# Nanobody design against a Geomonas pyridoxamine 5'-phosphate oxidase family protein

The target is a pyridoxamine 5'-phosphate oxidase family protein from Geomonas.

Target sequence: MITQAVKDLAERVGHAFVATSDAGGNPHLAAGRGVALFEPNRLVFEAWFCPTTMRNLQDNRHVAVVVADPDTGNGFQFVGVVERSADTAVLDGYIPDLEPPGLPQVQWRLEIRVEKVMAFSADAHSDRPLG

Starting nanobody, numbered sequentially along the chain: QVQLQESGGGLVQAGGSLRLSCTYSGQTDNIITLGWFRQAPGKERETVATIDTYLGDTQYADAVKGRFTISRDNAKDTVYLEMNSLKPEDTAVYYCASRTVGPDNSGKFNWGQGTQVTVSS

A model of the two together, with the target as the first chain:
Amino acid sequence: MITQAVKDLAERVGHAFVATSDAGGNPHLAAGRGVALFEPNRLVFEAWFCPTTMRNLQDNRHVAVVVADPDTGNGFQFVGVVERSADTAVLDGYIPDLEPPGLPQVQWRLEIRVEKVMAFSADAHSDRPLG
Amino acid sequence: QVQLQESGGGLVQAGGSLRLSCTYSGQTDNIITLGWFRQAPGKERETVATIDTYLGDTQYADAVKGRFTISRDNAKDTVYLEMNSLKPEDTAVYYCASRTVGPDNSGKFNWGQGTQVTVSS
Repeated sequence: MITQAVKDLAERVGHAFVATSDAGGNPHLAAGRGVALFEPNRLVFEAWFCPTTMRNLQDNRHVAVVVADPDTGNGFQFVGVVERSADTAVLDGYIPDLEPPGLPQVQWRLEIRVEKVMAFSADAHSDRPLG
Repeated sequence: QVQLQESGGGLVQAGGSLRLSCTYSGQTDNIITLGWFRQAPGKERETVATIDTYLGDTQYADAVKGRFTISRDNAKDTVYLEMNSLKPEDTAVYYCASRTVGPDNSGKFNWGQGTQVTVSS
């Protein structure tokens, strides 16, 4: 379950990491920003693009997402499945001829149904389920 | 390079339906998004609908949700826009476009020539 404490951490931390795997189980991590959490079980990961992540999702939709507080070493892991994706720059009306130079040309959003949330600590304890 | 060619535009009465088609060819391996865009006279070009090539997920502008459907036929290298419950406000030149990704995750649009859709009251 996504609780207020989990949402509070995600809002403070500016980066998140997404793990996917191919059909052979080879893992991959992507980094990004824009993690937003919605009760009871929805996570939105955006403001990034990674071709390997997207190719892995064609093999299977399973993901893990981690947010961690770099000052304390504490954080949460979200395990779930990707339900939707989008090229968000196009949705936001980004057309290169009309946009200022220096804007990201490709940005992607993943909408993830969260099946499990686990707390961890770099110092003491990892993978504690949140019920 | 990706080449795109639209077809299926025309004149239709309000409340009617129309199906646009767009064939794409060339260097299509790097296409990540296909979409339909439109431009009415004196207005900026705007997004109508998109479909991603990884997962097949679709997105729609609010003004067309529930009325328009984008779809893709990979065997024919064709993307469609099925337009129902058409309104005079839908009158525009409709463009098909592809977005391709380059080596540094840069994106690039390739545009068709456009097809006119006119909805009369």

All structures and effects described here are computed predictions, and no binding has been measured.

## Trial 1

The binder receives Tyr54Trp, Leu55Ile and Thr58Ser, all in CDR2. Tyr54 lies against target Phe49, Met54, Gln58 and Trp108, Leu55 meets target Met54, Leu57, Gln58 and Arg61, and the Thr58 backbone hydrogen-bonds to target Arg84.

The predicted effect is strongly negative, and the starting design remains the incumbent. The variant cannot be placed reliably. Tryptophan may be too bulky for the tyrosine's site, though no mutation is tested alone.

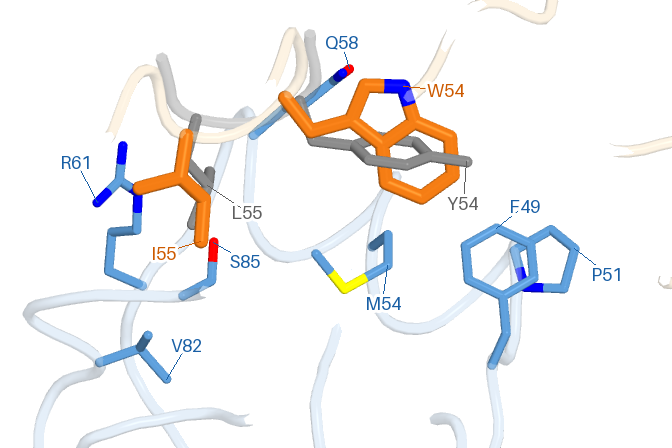
Tyr54Trp and Leu55Ile near target Phe49, Met54, Gln58 and Arg61, with old side chains gray, new ones orange and target residues blue. The close-ups each come from a single predicted structure, whose polar contacts are dashed; the text follows the consensus of the predictions, so the two can differ.

## Trial 2

Asp52Met, Gln59Tyr and Arg99Thr alter three polar residues. In CDR2, Asp52 hydrogen-bonds to target Ser85 and touches Trp108, while Gln59 rests on target Ala86 and Leu91. Arg99, in CDR3, forms a salt bridge with target Asp87 and contacts Val106.

The variant underperforms badly in silico, with no dependable binding mode. Threonine cannot form the salt bridge and methionine is a poor hydrogen-bond partner, so lost polar pairing is a plausible cause.

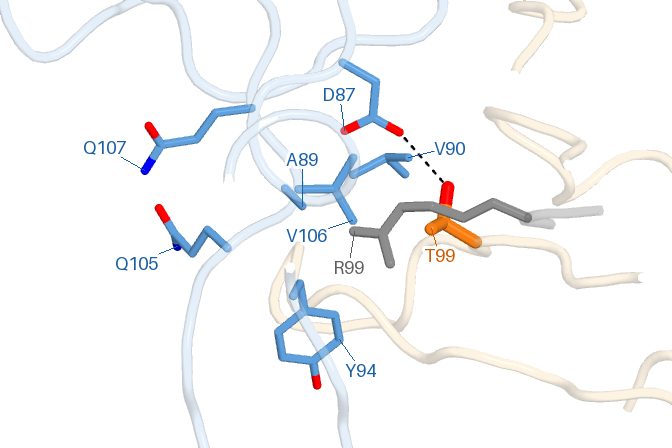
Arg99Thr with target Asp87, Val90 and Val106.

## Trial 3

Tyr54Trp is paired with Thr58Ile and Arg99Met. The original residues supply the ring beside target Phe49 and Trp108, the backbone bond to target Arg84 and the charge facing target Asp87.

By the model, this variant is far less likely to bind, and its position is unresolved. Methionine keeps much of arginine's length without its charge, which may matter, but the larger ring is also suspect.

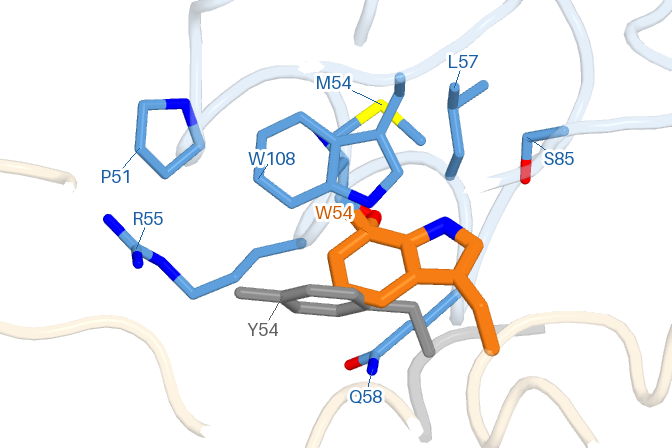
Tyr54Trp among target Met54, Gln58 and Trp108.

## Trial 4

The mutations are Ile32Phe, Tyr54Val, Arg99Glu and Asn105Glu. Ile32, in CDR1, touches target Val106 and Trp108. Tyr54 and CDR3's Asn105 both contact target Phe49, the latter hydrogen-bonding to its backbone, and Arg99 pairs with target Asp87.

A large negative effect is predicted, and no credible complex emerges. Glu99 would probably repel target Asp87, while valine would fill little of the tyrosine's space.

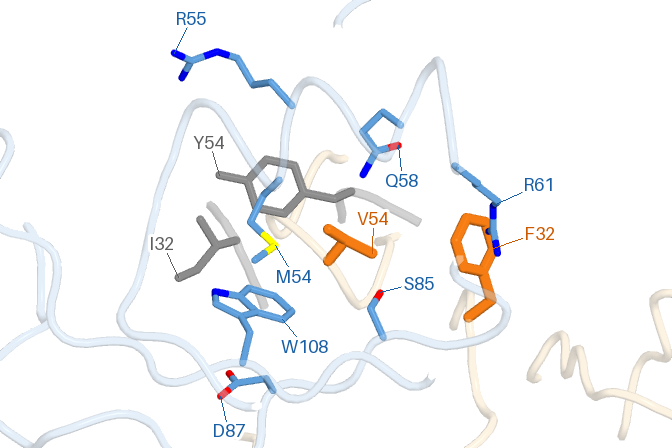
Tyr54Val and Ile32Phe with target Met54, Gln58, Asp87 and Trp108.

## Trial 5

This trial combines Asp52Glu, Asn105Asp and Phe109Met. Asp52 contacts target Ser85 and Trp108, Asn105 engages target Phe49, and Phe109, in CDR3, rests on target Val90 and Pro96.

The variant outperforms the incumbent by a wide margin in silico and replaces it. Glu52 keeps both partners and now packs against target Ser85 as well as hydrogen-bonding to it. Binder Leu55 also reaches that serine. Asp105 has no persistent partner, and Met109 retains only target Pro96. The longer acid may fit the target strand better, but these mixed contact changes do not fully explain the gain.

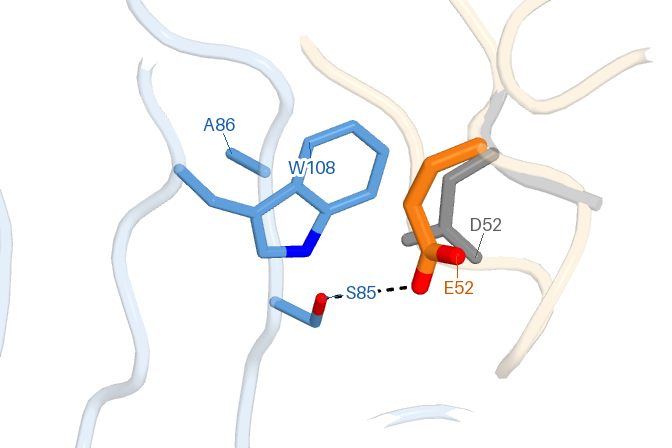
Asp52Glu beside target Ser85, Ala86 and Trp108.

## Trial 6

Ile32Val, Tyr54Phe and Gly107Ala are each small changes. In the incumbent, Ile32 and Tyr54 both contact target Phe49 and Trp108, and Ile32 also meets target Val106. Gly107, in CDR3, grazes target Pro96, Gln105 and Val106.

The predicted effect is negative. Val32 loses target Val106, and Ala107 only brushes it. Phe54 loses target Trp108 but keeps its backbone bond to Gln58. Elsewhere, binder Val101 gains target Val106, while binder Arg45 and Leu55 lose target Ile95 and Ser85, respectively. Trimming the side chains at 32 and 54 probably loosens the packing.

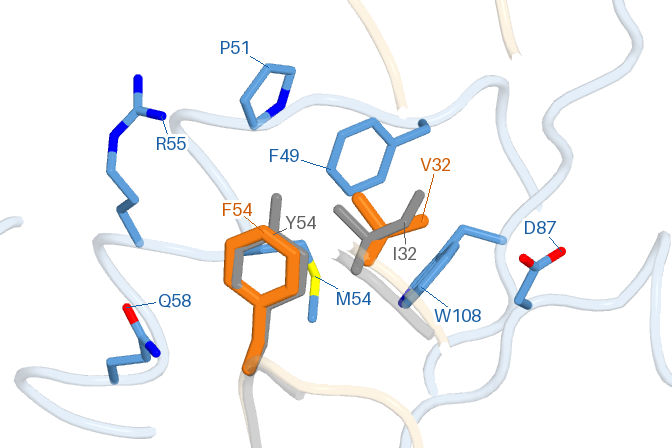
Tyr54Phe and Ile32Val near target Phe49, Met54, Gln58 and Trp108.

## Trial 7

Next come Thr33Pro, Glu52Lys, Tyr54Glu and Leu55Asp. Thr33, in CDR1, hydrogen-bonds to target Asp87, and Glu52 to target Ser85. Tyr54 and Leu55 cover the target helix around Met54 and Gln58.

The model rates binding as much less likely and settles on no arrangement. Burying two acids against a partly nonpolar surface is probably costly, and proline lacks threonine's hydroxyl.

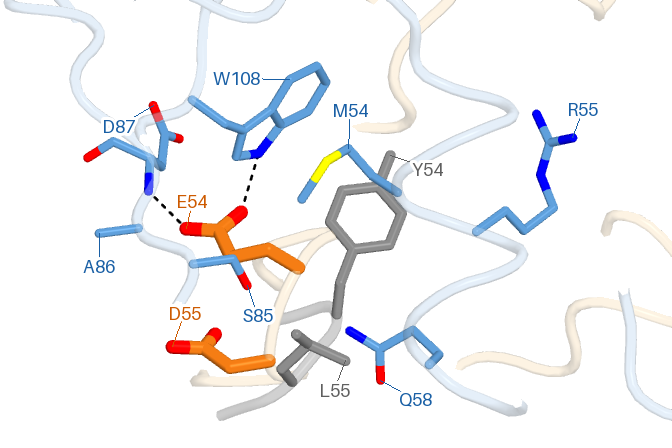
Tyr54Glu and Leu55Asp with target Met54, Gln58 and Trp108.

## Trial 8

The binder takes Glu52Tyr, Tyr54Ile, Asp57Asn and Ser106Pro. Glu52 and Tyr54 share target Trp108. Asp57, in CDR2, lies against target Arg84 and bonds to the Ser85 backbone, while CDR3's Ser106 skims target Gln105.

In silico, the variant underperforms severely and lacks a trustworthy pose. A ring at 52 may crowd the target strand without making up for the one removed at 54.

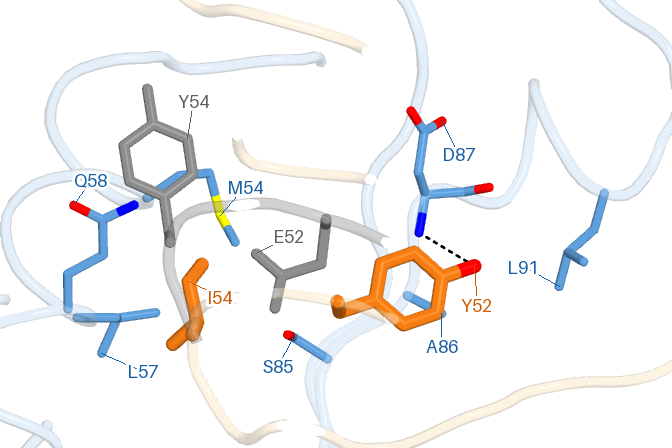
Tyr54Ile and Glu52Tyr near target Met54, Gln58, Ser85 and Ala86.

## Trial 9

Thr50Pro, Tyr54Lys, Asp57Asn and Ser106Ala are applied together. Thr50, in CDR2, and Ser106 make only glancing contact with target Val90 and Gln105, respectively. Tyr54 packs against the target helix, and Asp57 against target Arg84.

The predicted effect is heavily negative, with no reliable placement. Adding a positive charge and removing a negative one may be unfavorable near target Arg55 and Arg84. Proline could also distort the start of CDR2.

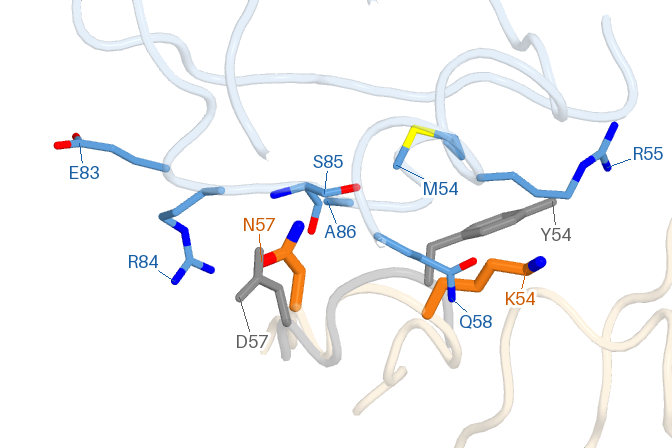
Tyr54Lys and Asp57Asn, with the two designs superimposed, near target Met54, Gln58, Arg84 and Ser85.

## Trial 10

The mutations are Glu52Asp, Asp57Ser, Ser106Thr and Met109Trp. Glu52 and Asp57 both hydrogen-bond to target Ser85, Ser106 lightly touches target Gln105, and Met109 contacts target Pro96.

This variant is far less likely to bind, by the model, and its orientation is uncertain. The starting design has a defined pose with Asp52, so that reversion is unlikely to be the whole cause. Losing the acid at 57 or adding bulk at 109 may contribute.

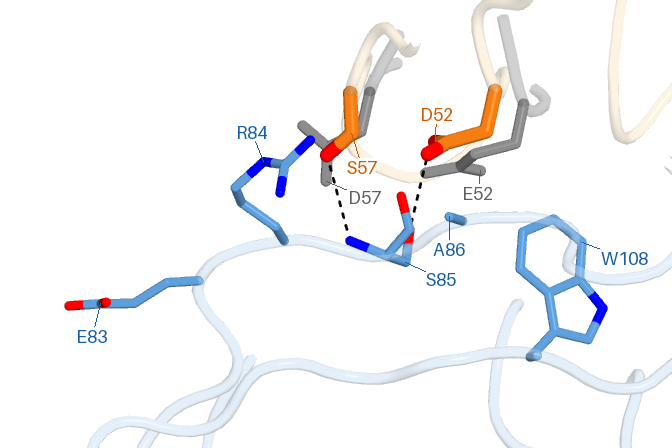
Glu52Asp and Asp57Ser along target Arg84, Ser85 and Ala86.

## Trial 11

Ile32Val and Thr33Ile accompany Leu55Pro and Ser106Arg. Ile32 contacts target Phe49, Val106 and Trp108, and Thr33 bonds to target Asp87. Leu55 spans the target helix and Ser85, while Ser106 sits at the edge of target Gln105.

The variant falls far short of the incumbent in silico and yields no convincing complex. Isoleucine cannot replace threonine's hydrogen bond, and proline may bend CDR2 out of shape.

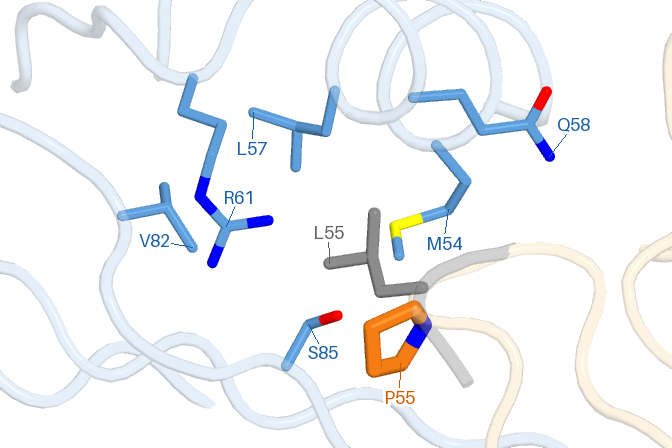
Leu55Pro with target Met54, Leu57, Gln58 and Arg61.

## Trial 12

This trial introduces Tyr54His, Leu55Asp and Asp105Gly. Tyr54 and Leu55 both contact target Met54 and Gln58, whereas Asp105 has no lasting partner.

The prediction is sharply negative, and the binder's location is left in doubt. A smaller, more polar ring next to an acid probably covers the helix's nonpolar side chains poorly.

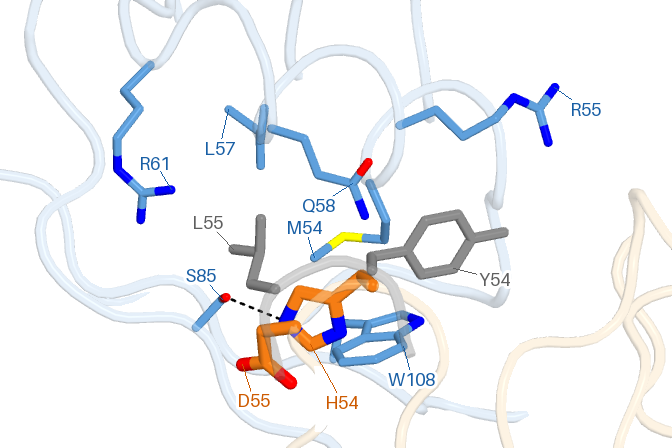
Tyr54His and Leu55Asp near target Met54, Leu57, Gln58 and Trp108.

## Trial 13

Ile32Leu, Thr33Ile, Gln59Leu and Asp105Glu are tested together. Ile32 meets target Phe49, Val106 and Trp108, Thr33 bonds to target Asp87, and Gln59 lies on target Ala86 and Leu91. Asp105 makes no stable contact.

Binding becomes much less likely, by the model, which finds no secure pose. As in trials 7 and 11, the hydroxyl facing target Asp87 is gone, which suggests that it matters but does not isolate it.

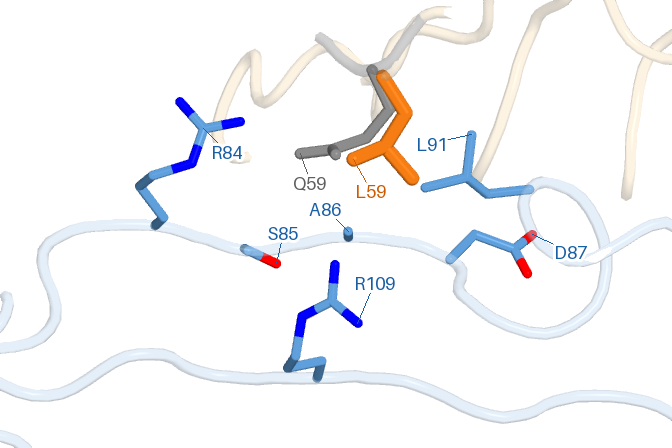
Gln59Leu, with the two designs overlaid, beside target Ala86, Asp87 and Leu91.

## Trial 14

Tyr54Asp, Leu55Val and Thr58Glu all fall in CDR2. Tyr54 contacts target Phe49, Met54, Gln58 and Trp108, Leu55 bridges the target helix and Ser85, and the Thr58 backbone bonds to target Arg84.

The variant underperforms greatly in silico, and its pose shifts. Asp54 keeps only target Gln58, Val55 touches target Arg61 and Arg84, and Glu58 holds no steady contact. Binder Glu52 trades target Trp108 for Ala86, while binder Ile32 and Arg45 lose target Val106 and Ile95, respectively. Removing the ring may let the binder slide.

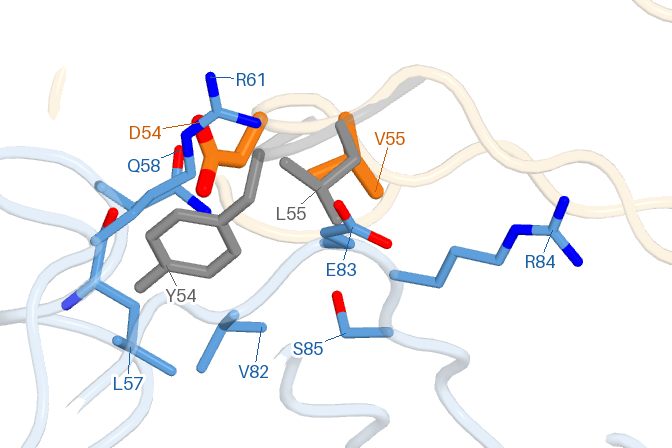
Tyr54Asp and Leu55Val, with the two designs superimposed, near target Gln58, Arg61 and Arg84.

## Trial 15

Leu55Ile joins three CDR3 mutations, Gly102Leu, Asp105Asn and Ser106Thr. Leu55 contacts target Met54, Leu57, Gln58, Arg61 and Ser85. Gly102 and Asp105 lack steady partners, and Ser106 grazes target Gln105.

The predicted effect is positive, and the variant becomes the incumbent. Ile55 gives up target Met54 and Gln58 but adds a backbone hydrogen bond to Arg61, and binder Asp57 gains a salt bridge with target Arg84. Binder Asn105 and Gly107 pair backbone to backbone with target Val106 and Pro104, respectively. Leu102 and Thr106 only brush that target loop, and binder Arg45 loses target Ile95. The new polar links may explain the gain. Ile55 and Thr106 also appear in trials 1 and 10, so those losses more likely stem from the accompanying mutations.

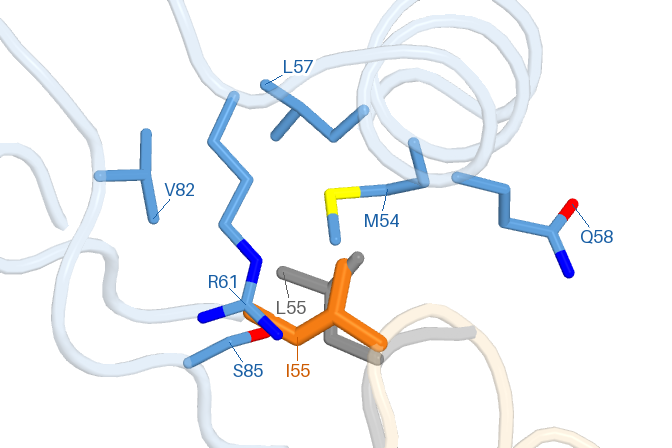
Leu55Ile among target Leu57, Arg61 and Ser85.

## Resulting design and target preferences

The best design is that of trial 15: QVQLQESGGGLVQAGGSLRLSCTYSGQTDNIITLGWFRQAPGKERETVATIETYIGDTQYADAVKGRFTISRDNAKDTVYLEMNSLKPEDTAVYYCASRTVLPDNTGKMNWGQGTQVTVSS

It carries Asp52Glu, Leu55Ile, Gly102Leu, Ser106Thr and Phe109Met, with position 105 back to asparagine. It far outperforms the start in silico, although confidence in its interface is only moderate.

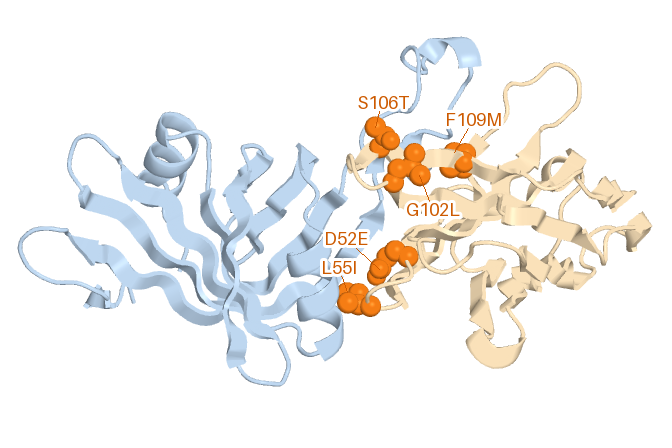
The final complex, with the target pale blue, the binder pale orange and side chains that differ from the start as orange spheres.

The predictions favor a binder anchored by CDR2. Tyr54 fits among target Phe49, Met54, Gln58 and Trp108, and every variant replacing it does worse, least so the one with phenylalanine. Position 55 suits a branched nonpolar residue, leucine or isoleucine, against target Leu57 and Arg61.

Along the target strand, the model favors complementary polar groups: Glu52 for target Ser85, Asp57 for target Arg84, and Thr33 and Arg99 for target Asp87. Nonpolar Ile32 covers target Val106 and Trp108, and Met109 meets target Val90 and Tyr94. CDR3 tolerates some change and appears to benefit from backbone pairing with the target loop from Pro104 to Val106.

The predictions disfavor charge at binder positions 54 and 55, proline in CDR1 or CDR2, and loss of the partners of target Arg84 and Asp87. Because every trial combines mutations, each of these preferences remains an inference.